Side-chain changes in a nanobody designed against a molybdopterin synthase sulfur carrier subunit

The target was the molybdopterin synthase sulfur carrier subunit of an unclassified Candidatus Bathyarchaeota archaeon, or possibly one domain of it: MSKIKIKLLGTLKWAAGKEQQEIEAPESINVGELLESLAVNSSRMKSILGKNIIANSRPNMIILINEVEIGLLEGLNTDLLDGDTLTLIPTAHGG

The starting binder was a nanobody of 114 residues: QVQLQESGGGLVQAGGSLRLSCAASGSNLSNSPMGWYRQAPGKQREFVAISAPRTIRYAGSVKGRFTISRDNAKNTVYLQMNSLEPEDTAVYYCNVYRSLVNYWGQGTQVTVSA

Folding the sequences together gives this model.
Amino acid sequence: MSKIKIKLLGTLKWAAGKEQQEIEAPESINVGELLESLAVNSSRMKSILGKNIIANSRPNMIILINEVEIGLLEGLNTDLLDGDTLTLIPTAHGG
Amino acid sequence: QVQLQESGGGLVQAGGSLRLSCAASGSNLSNSPMGWYRQAPGKQREFVAISAPRTIRYAGSVKGRFTISRDNAKNTVYLQMNSLEPEDTAVYYCNVYRSLVNYWGQGTQVTVSA
Repeated sequence: MSKIKIKLLGTLKWAAGKEQQEIEAPESINVGELLESLAVNSSRMKSILGKNIIANSRPNMIILINEVEIGLLEGLNTDLLDGDTLTLIPTAHGG
Repeated sequence: QVQLQESGGGLVQAGGSLRLSCAASGSNLSNSPMGWYRQAPGKQREFVAISAPRTIRYAGSVKGRFTISRDNAKNTVYLQMNSLEPEDTAVYYCNVYRSLVNYWGQGTQVTVSA
């Protein structure tokens, strides 16, 4: 298991009710899989995240791993490792 | 809550094959990663394989020998283990990752004799 910190900014913080949380995830989970898990059982989170799950940060969200935009890595297929911080930042259309 | 039950473990000679099954109870698991971990005595639990909606991944030590598959209609994940080696001896655990929570089965023993 990997320990991942999730930071949610803007509308995502409001939808989740918290800015940060630490979770345990499978070692081979990638960004896309984590986002889908984050959206489960929350229609508000699913609505916001669903617009970006197929496309990475371009549409209306910047996604960072350890302050590095995933577009500079493998996009949604980027693996999450133990100790990583995933930061989700809505863009100009979401704040 | 997700409930998991593994089956298909047993004793097999080196070079043999086994097929593990894990039946999950719960609604709408088709988008949840499901996978297999294993734990040998005195060692930490280690990753074996995961079936996610768009990707399948294996630990390097099992790649080419093990195949993960799933039947979403039955909420069941399978692990076909071929060319088994004594080093594959462990308790194999099914895992489902849903809503940021890991769910685990009770485990099934796989023993590979020389």

The site centred on the target's loop from Pro26 to Asn30 and the following helix, which carried Glu33, Leu34, Glu36, Ser37, Leu38 and Val40. Strand residues Ile6, Ile23, Glu24 and Ala25 adjoined it, as did Met1, Asn41 and Asp79. The binder met this surface mainly with its second and third complementarity-determining regions (CDR2 and CDR3) and its framework. Numbering is sequential along each chain and follows no antibody scheme.

Every structure and binding outcome here was computed, and none was measured. Each mutant carried one change to the incumbent, the best design up to that point.

1. The mutant taking arginine 54 to glutamine, in CDR2, was predicted to bind less well than the incumbent. Arg54 had formed a salt bridge with the target's Glu36, which a neutral amide could not reproduce. The binder adopted a different pose, with Gln54 only grazing the target's Asn66 and Glu67. The charge pair had perhaps helped to locate the binder, and arginine was retained.

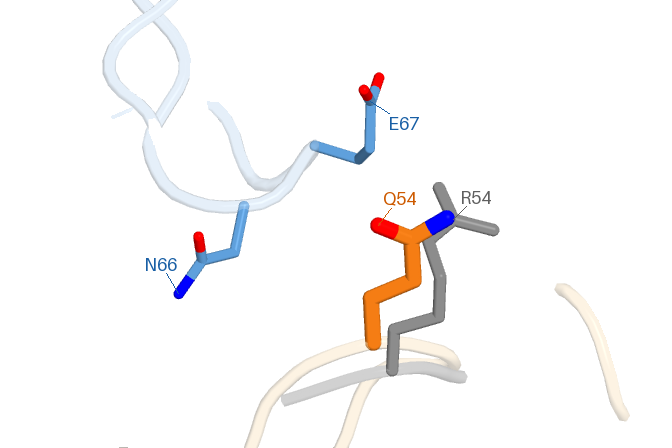
Arginine 54 to glutamine near the target's Asn66 and Glu67, with the old binder laid onto the new pose; in close-ups the old side chain is gray, the new one orange and target residues blue. Each close-up shows one of several predicted models, with close polar atoms joined by dashes; the text counts only contacts that most of the models share.

2. The predicted effect of alanine 52 to serine, also in CDR2, was about neutral. Ala52 had rested against the target's Glu33, and serine kept that contact while adding a hydrogen bond. Elsewhere, the binder's Phe47 met the target's Glu27, and its Arg54 bonded to the backbone of the target's Ile53. The extra contacts brought no evident benefit, and alanine stayed.

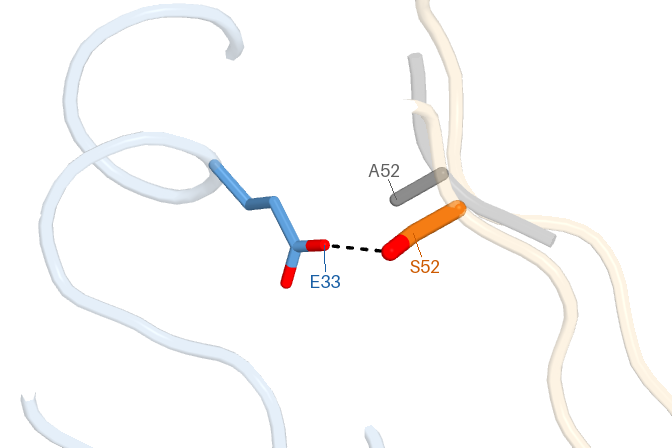
Alanine 52 to serine, with the target's Glu33.

3. For arginine 54 to valine, the expected effect on affinity was strongly detrimental. Short and nonpolar, valine had neither the reach nor the charge to pair with the target's Glu36, and no reliable pose emerged. Together with the glutamine mutant, this suggested that the position needed its long, positive side chain.

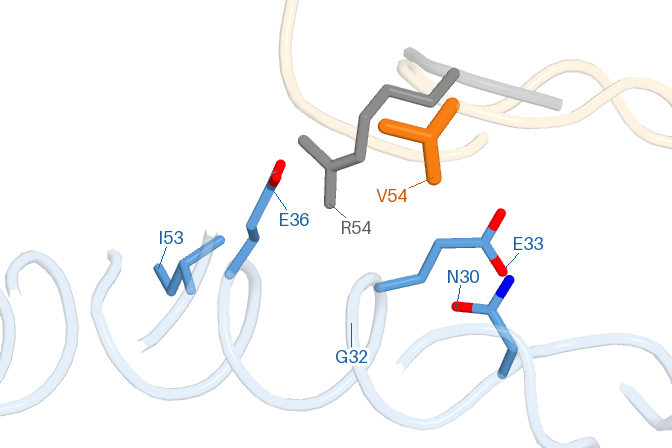
Arginine 54 to valine, laid onto the earlier pose, with the target's Asn30, Gly32, Glu33, Glu36 and Ile53.

4. Once serine 99 was changed to glycine in CDR3, binding was expected to increase. Ser99 had hydrogen-bonded to the target's Asn41 and, through its backbone, to the target's Ser37. Glycine kept only the backbone bond, while the binder's Phe47 gained contact with the target's Glu27. The contacts did not explain the gain, though glycine may have let the loop settle more easily against the helix. This mutant became the incumbent.

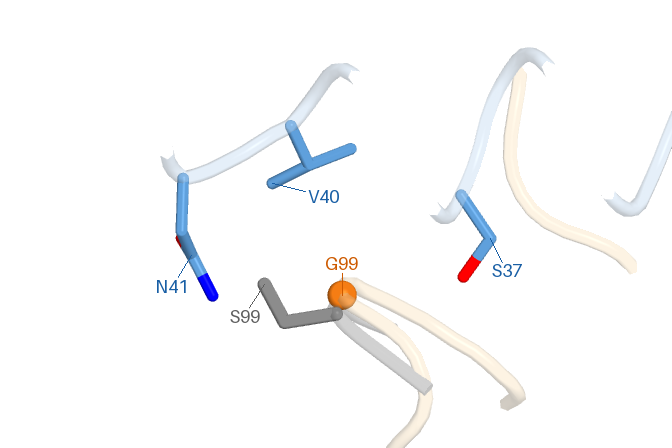
Serine 99 to glycine, with the target's Ser37, Val40 and Asn41.

5. With tyrosine 97 to isoleucine, in CDR3, predicted binding came out far weaker than for the incumbent. The tyrosine ring had lain against the target's Ala25, Pro26, Ile29, Leu34 and Ser37, a largely nonpolar patch between strand and helix. The mutant could not be placed with confidence. Isoleucine was hydrophobic, but its shorter, branched shape probably could not cover the same surface.

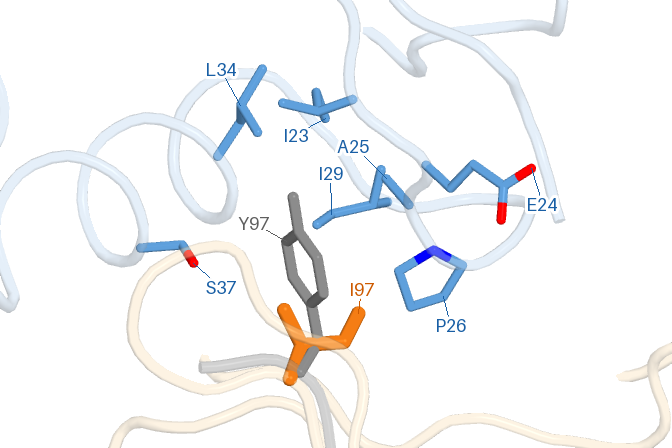
Tyrosine 97 to isoleucine, laid onto the earlier pose, with the target's Ile23, Glu24, Ala25, Pro26, Ile29, Leu34 and Ser37.

6. After proline 33 to phenylalanine, in CDR1, the binder showed a loss in modelled affinity. Proline had touched the target's Glu33, and the larger ring reached Pro26 and Ile29 as well. However, the binder's Tyr97 lost contact with the target's Leu34. The new ring may have competed with Tyr97 for the same patch, and proline was kept.

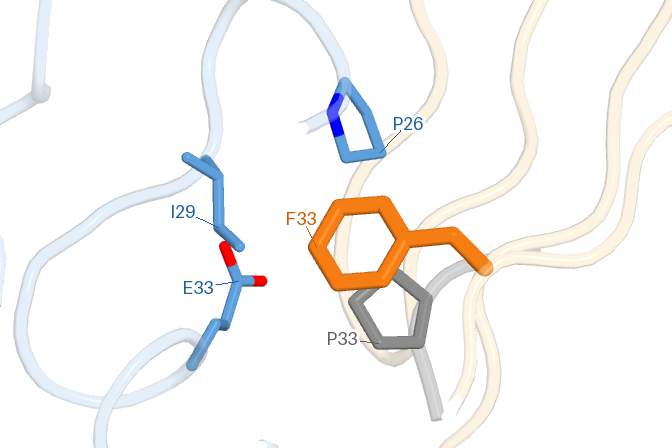
Proline 33 to phenylalanine, with the target's Pro26, Ile29 and Glu33.

7. The mutant taking glycine 99 to tryptophan was predicted to fall far below the incumbent in binding. Glycine had held the target's Ser37 through a backbone hydrogen bond, whereas the mutant had no dependable pose. A bulky indole probably could not be accommodated where CDR3 ran so close to the helix.

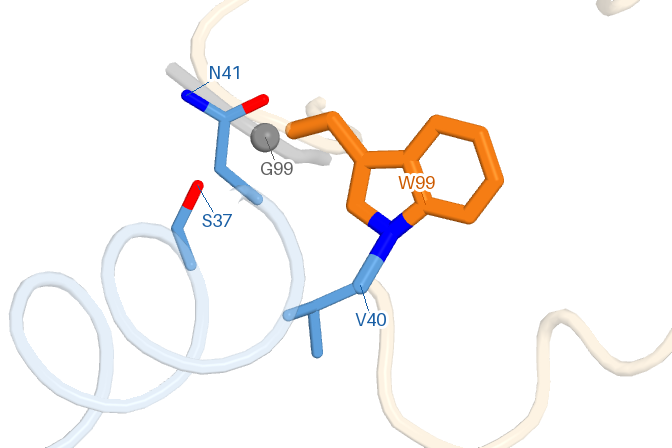
Glycine 99 to tryptophan, with the target's Ser37, Val40 and Asn41.

8. The effect of alanine 52 to valine on computed binding was negative. In the incumbent, alanine only brushed the target's Glu33, and valine pressed against it more fully. Since serine had been tolerated, the likely difficulty was branched, nonpolar bulk beside a carboxylate, with no hydrogen bond to offset it. Alanine again stayed.

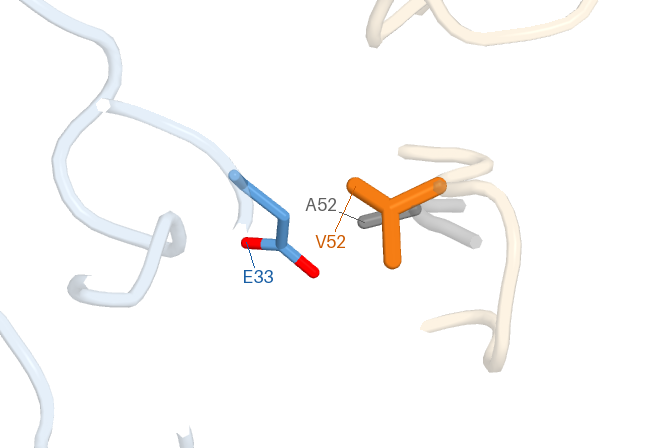
Alanine 52 to valine, with the target's Glu33.

9. For threonine 55 to histidine, in CDR2, the expected effect on affinity was beneficial. Threonine had scarcely reached the target's Glu33. Histidine hydrogen-bonded both to that residue and to the backbone of the target's Ser28, and lay against Asn30. With its longer reach and two ring nitrogens, it appeared well suited to bridging this polar edge of the site. The change was carried forward alongside Gly99.

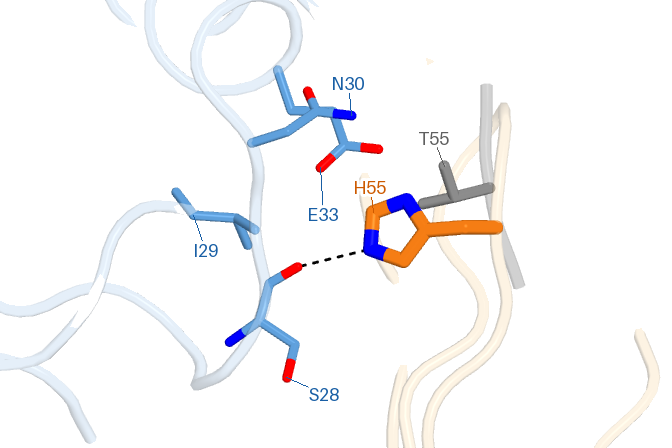
Threonine 55 to histidine, with the target's Ser28, Ile29, Asn30 and Glu33.

10. Once glycine 99 was changed to leucine, binding was expected to drop steeply. The incumbent's backbone bond to the target's Ser37 gave way to an uncertain placement of the whole binder. Although the target's Val40 offered a hydrophobic neighbour, leucine fared like tryptophan, which again pointed to a lack of room.

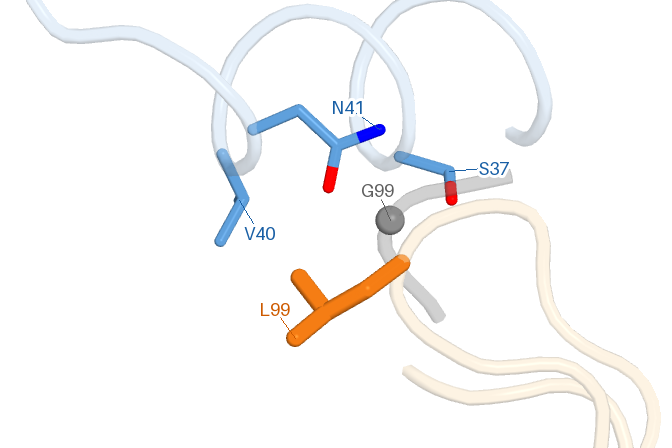
Glycine 99 to leucine, with the target's Ser37, Val40 and Asn41.

11. With histidine 55 to leucine, modelled binding came out much weaker. Leucine's side chain could make neither of histidine's hydrogen bonds, to the target's Ser28 backbone and Glu33. The binder moved to another pose, in which Leu55 lay against the target's Ile65, Asn66 and Val68. Histidine's advantage therefore seemed to depend on polarity as well as size, and it was retained.

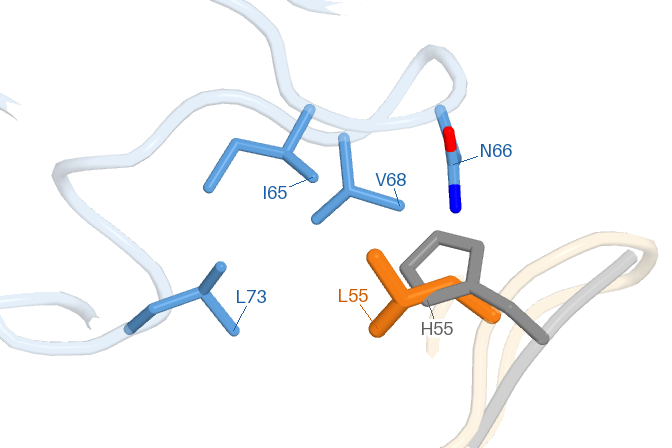
Histidine 55 to leucine, with the old binder laid onto the new pose and the target's Ile65, Asn66, Val68 and Leu73.

12. After tyrosine 97 to histidine, the binder showed a large loss in predicted affinity. No convincing pose replaced the one in which tyrosine had spanned the target's Ala25, Pro26, Ile29, Leu34 and Ser37. Histidine was flat and aromatic, but presumably too small and polar for this patch. The ring that suited position 55 did not suit position 97.

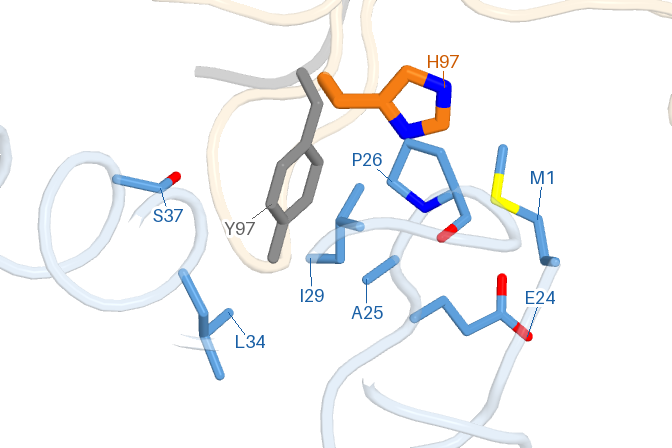
Tyrosine 97 to histidine, laid onto the earlier pose, with the target's Met1, Glu24, Ala25, Pro26, Ile29, Leu34 and Ser37.

13. The mutant taking asparagine 102 to arginine, in CDR3, was predicted to bind far less well than the incumbent. Asn102 had sat against the target's Met1 and hydrogen-bonded to the backbone of its Glu24. Despite the acidic target residues nearby, arginine yielded no trustworthy pose. Its long side chain may have been unable to reproduce that short-range bond, and asparagine remained.

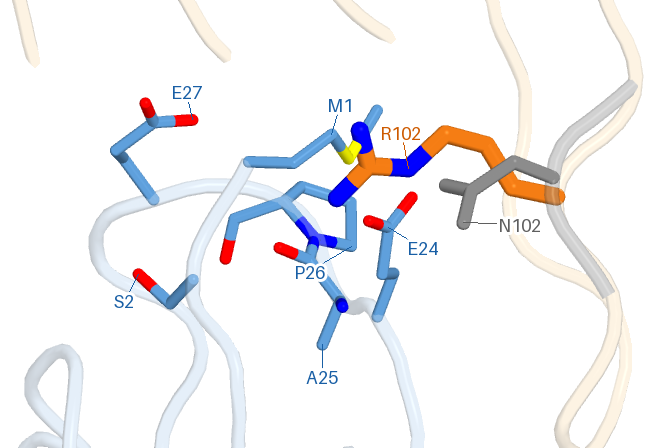
Asparagine 102 to arginine, laid onto the earlier pose, with the target's Met1, Ser2, Glu24, Ala25, Pro26 and Glu27.

14. The computed effect of asparagine 95 to isoleucine, at the base of CDR3, was sharply negative. Asn95 had made only a glancing contact with the target's Pro26, yet the mutant had no well-defined pose. So slight a contact did not account for the loss. Asparagine, which was kept, may have supported the shape of the loop.

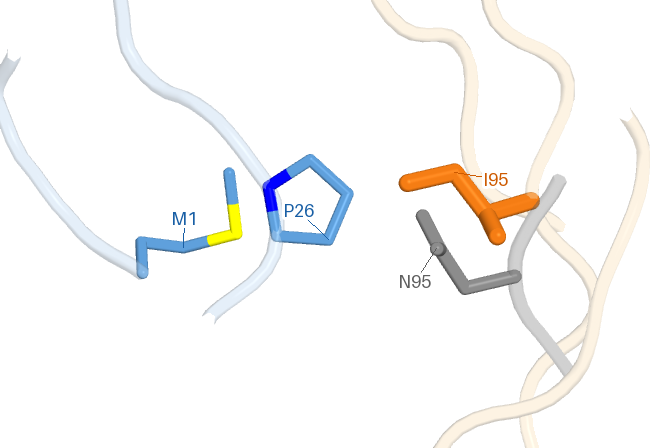
Asparagine 95 to isoleucine, with the target's Met1 and Pro26.

15. For glycine 99 to aspartate, the expected effect on affinity was detrimental. Aspartate preserved the backbone bond to the target's Ser37, touched Val40 and Asn41, and hydrogen-bonded to Asn41. The binder's Pro33, however, lost contact with the target's Glu33. As with serine, a bond to Asn41 seemed not to repay the cost of a side chain here, though the penalty was milder than for leucine or tryptophan.

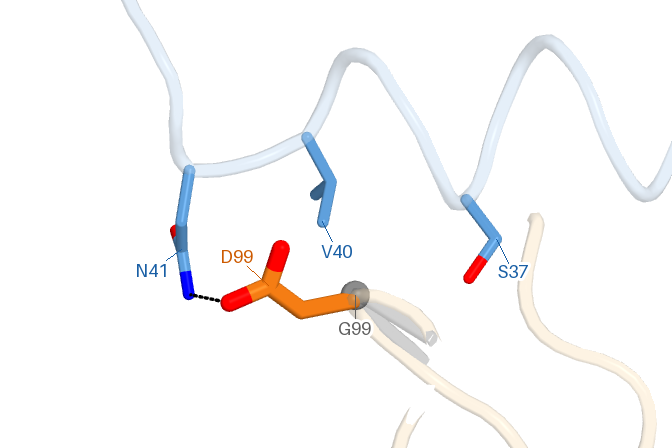
Glycine 99 to aspartate, with the target's Ser37, Val40 and Asn41.

16. Once tyrosine 97 was changed to phenylalanine, binding was expected to rise above that of the incumbent. Phenylalanine kept the contacts with the target's Ala25, Pro26, Ile29, Leu34 and Ser37, and added Ile23. Tyrosine's hydroxyl had shown no hydrogen bond to the target, so removing it plausibly spared the burial of a polar group while preserving the ring's shape. The change was adopted.

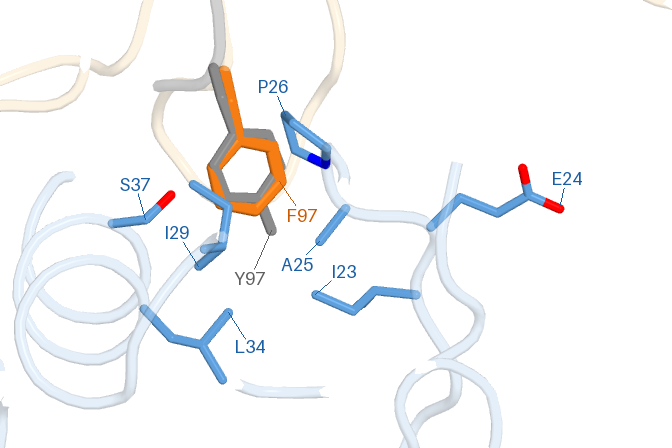
Tyrosine 97 to phenylalanine, with the target's Ile23, Glu24, Ala25, Pro26, Ile29, Leu34 and Ser37.

The best design overall combined serine 99 to glycine, threonine 55 to histidine and tyrosine 97 to phenylalanine. It had a confidently modelled interface and was predicted to bind far better than the starting nanobody: QVQLQESGGGLVQAGGSLRLSCAASGSNLSNSPMGWYRQAPGKQREFVAISAPRHIRYAGSVKGRFTISRDNAKNTVYLQMNSLEPEDTAVYYCNVFRGLVNYWGQGTQVTVSA

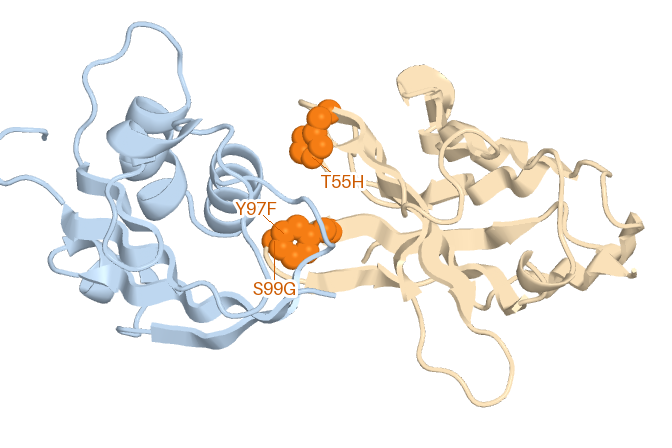
The final complex, with the target pale blue, the binder pale orange and the side chains that differ from the start as orange spheres.

The predictions favored a hydrophobic centre with well-matched polar edges. At binder position 97, the target's patch around Pro26, Ile29 and Leu34 preferred a nonpolar, six-membered aromatic ring. Position 99 did best with no side chain, bonding to the target's Ser37 through its backbone. In CDR2, histidine suited position 55, bridging the target's Ser28 backbone and Glu33. Arginine suited position 54, although its early salt bridge to the target's Glu36 was not among the final contacts. Asparagine was preferred to the single alternative tried at each of positions 95 and 102.

Other contacts went untested. The binder's Leu100 lay against the target's Ile6, Ile23, Ser37 and Leu38, its Arg57 paired with Asp79, and its framework residues Tyr37, Phe47 and Trp104 together covered Met1 and Glu27.

The predictions disfavored added bulk at binder positions 33, 52 and especially 99, aliphatic replacements at 54 and 55, and a smaller side chain at 97. Additional contacts alone were no assurance of stronger predicted binding.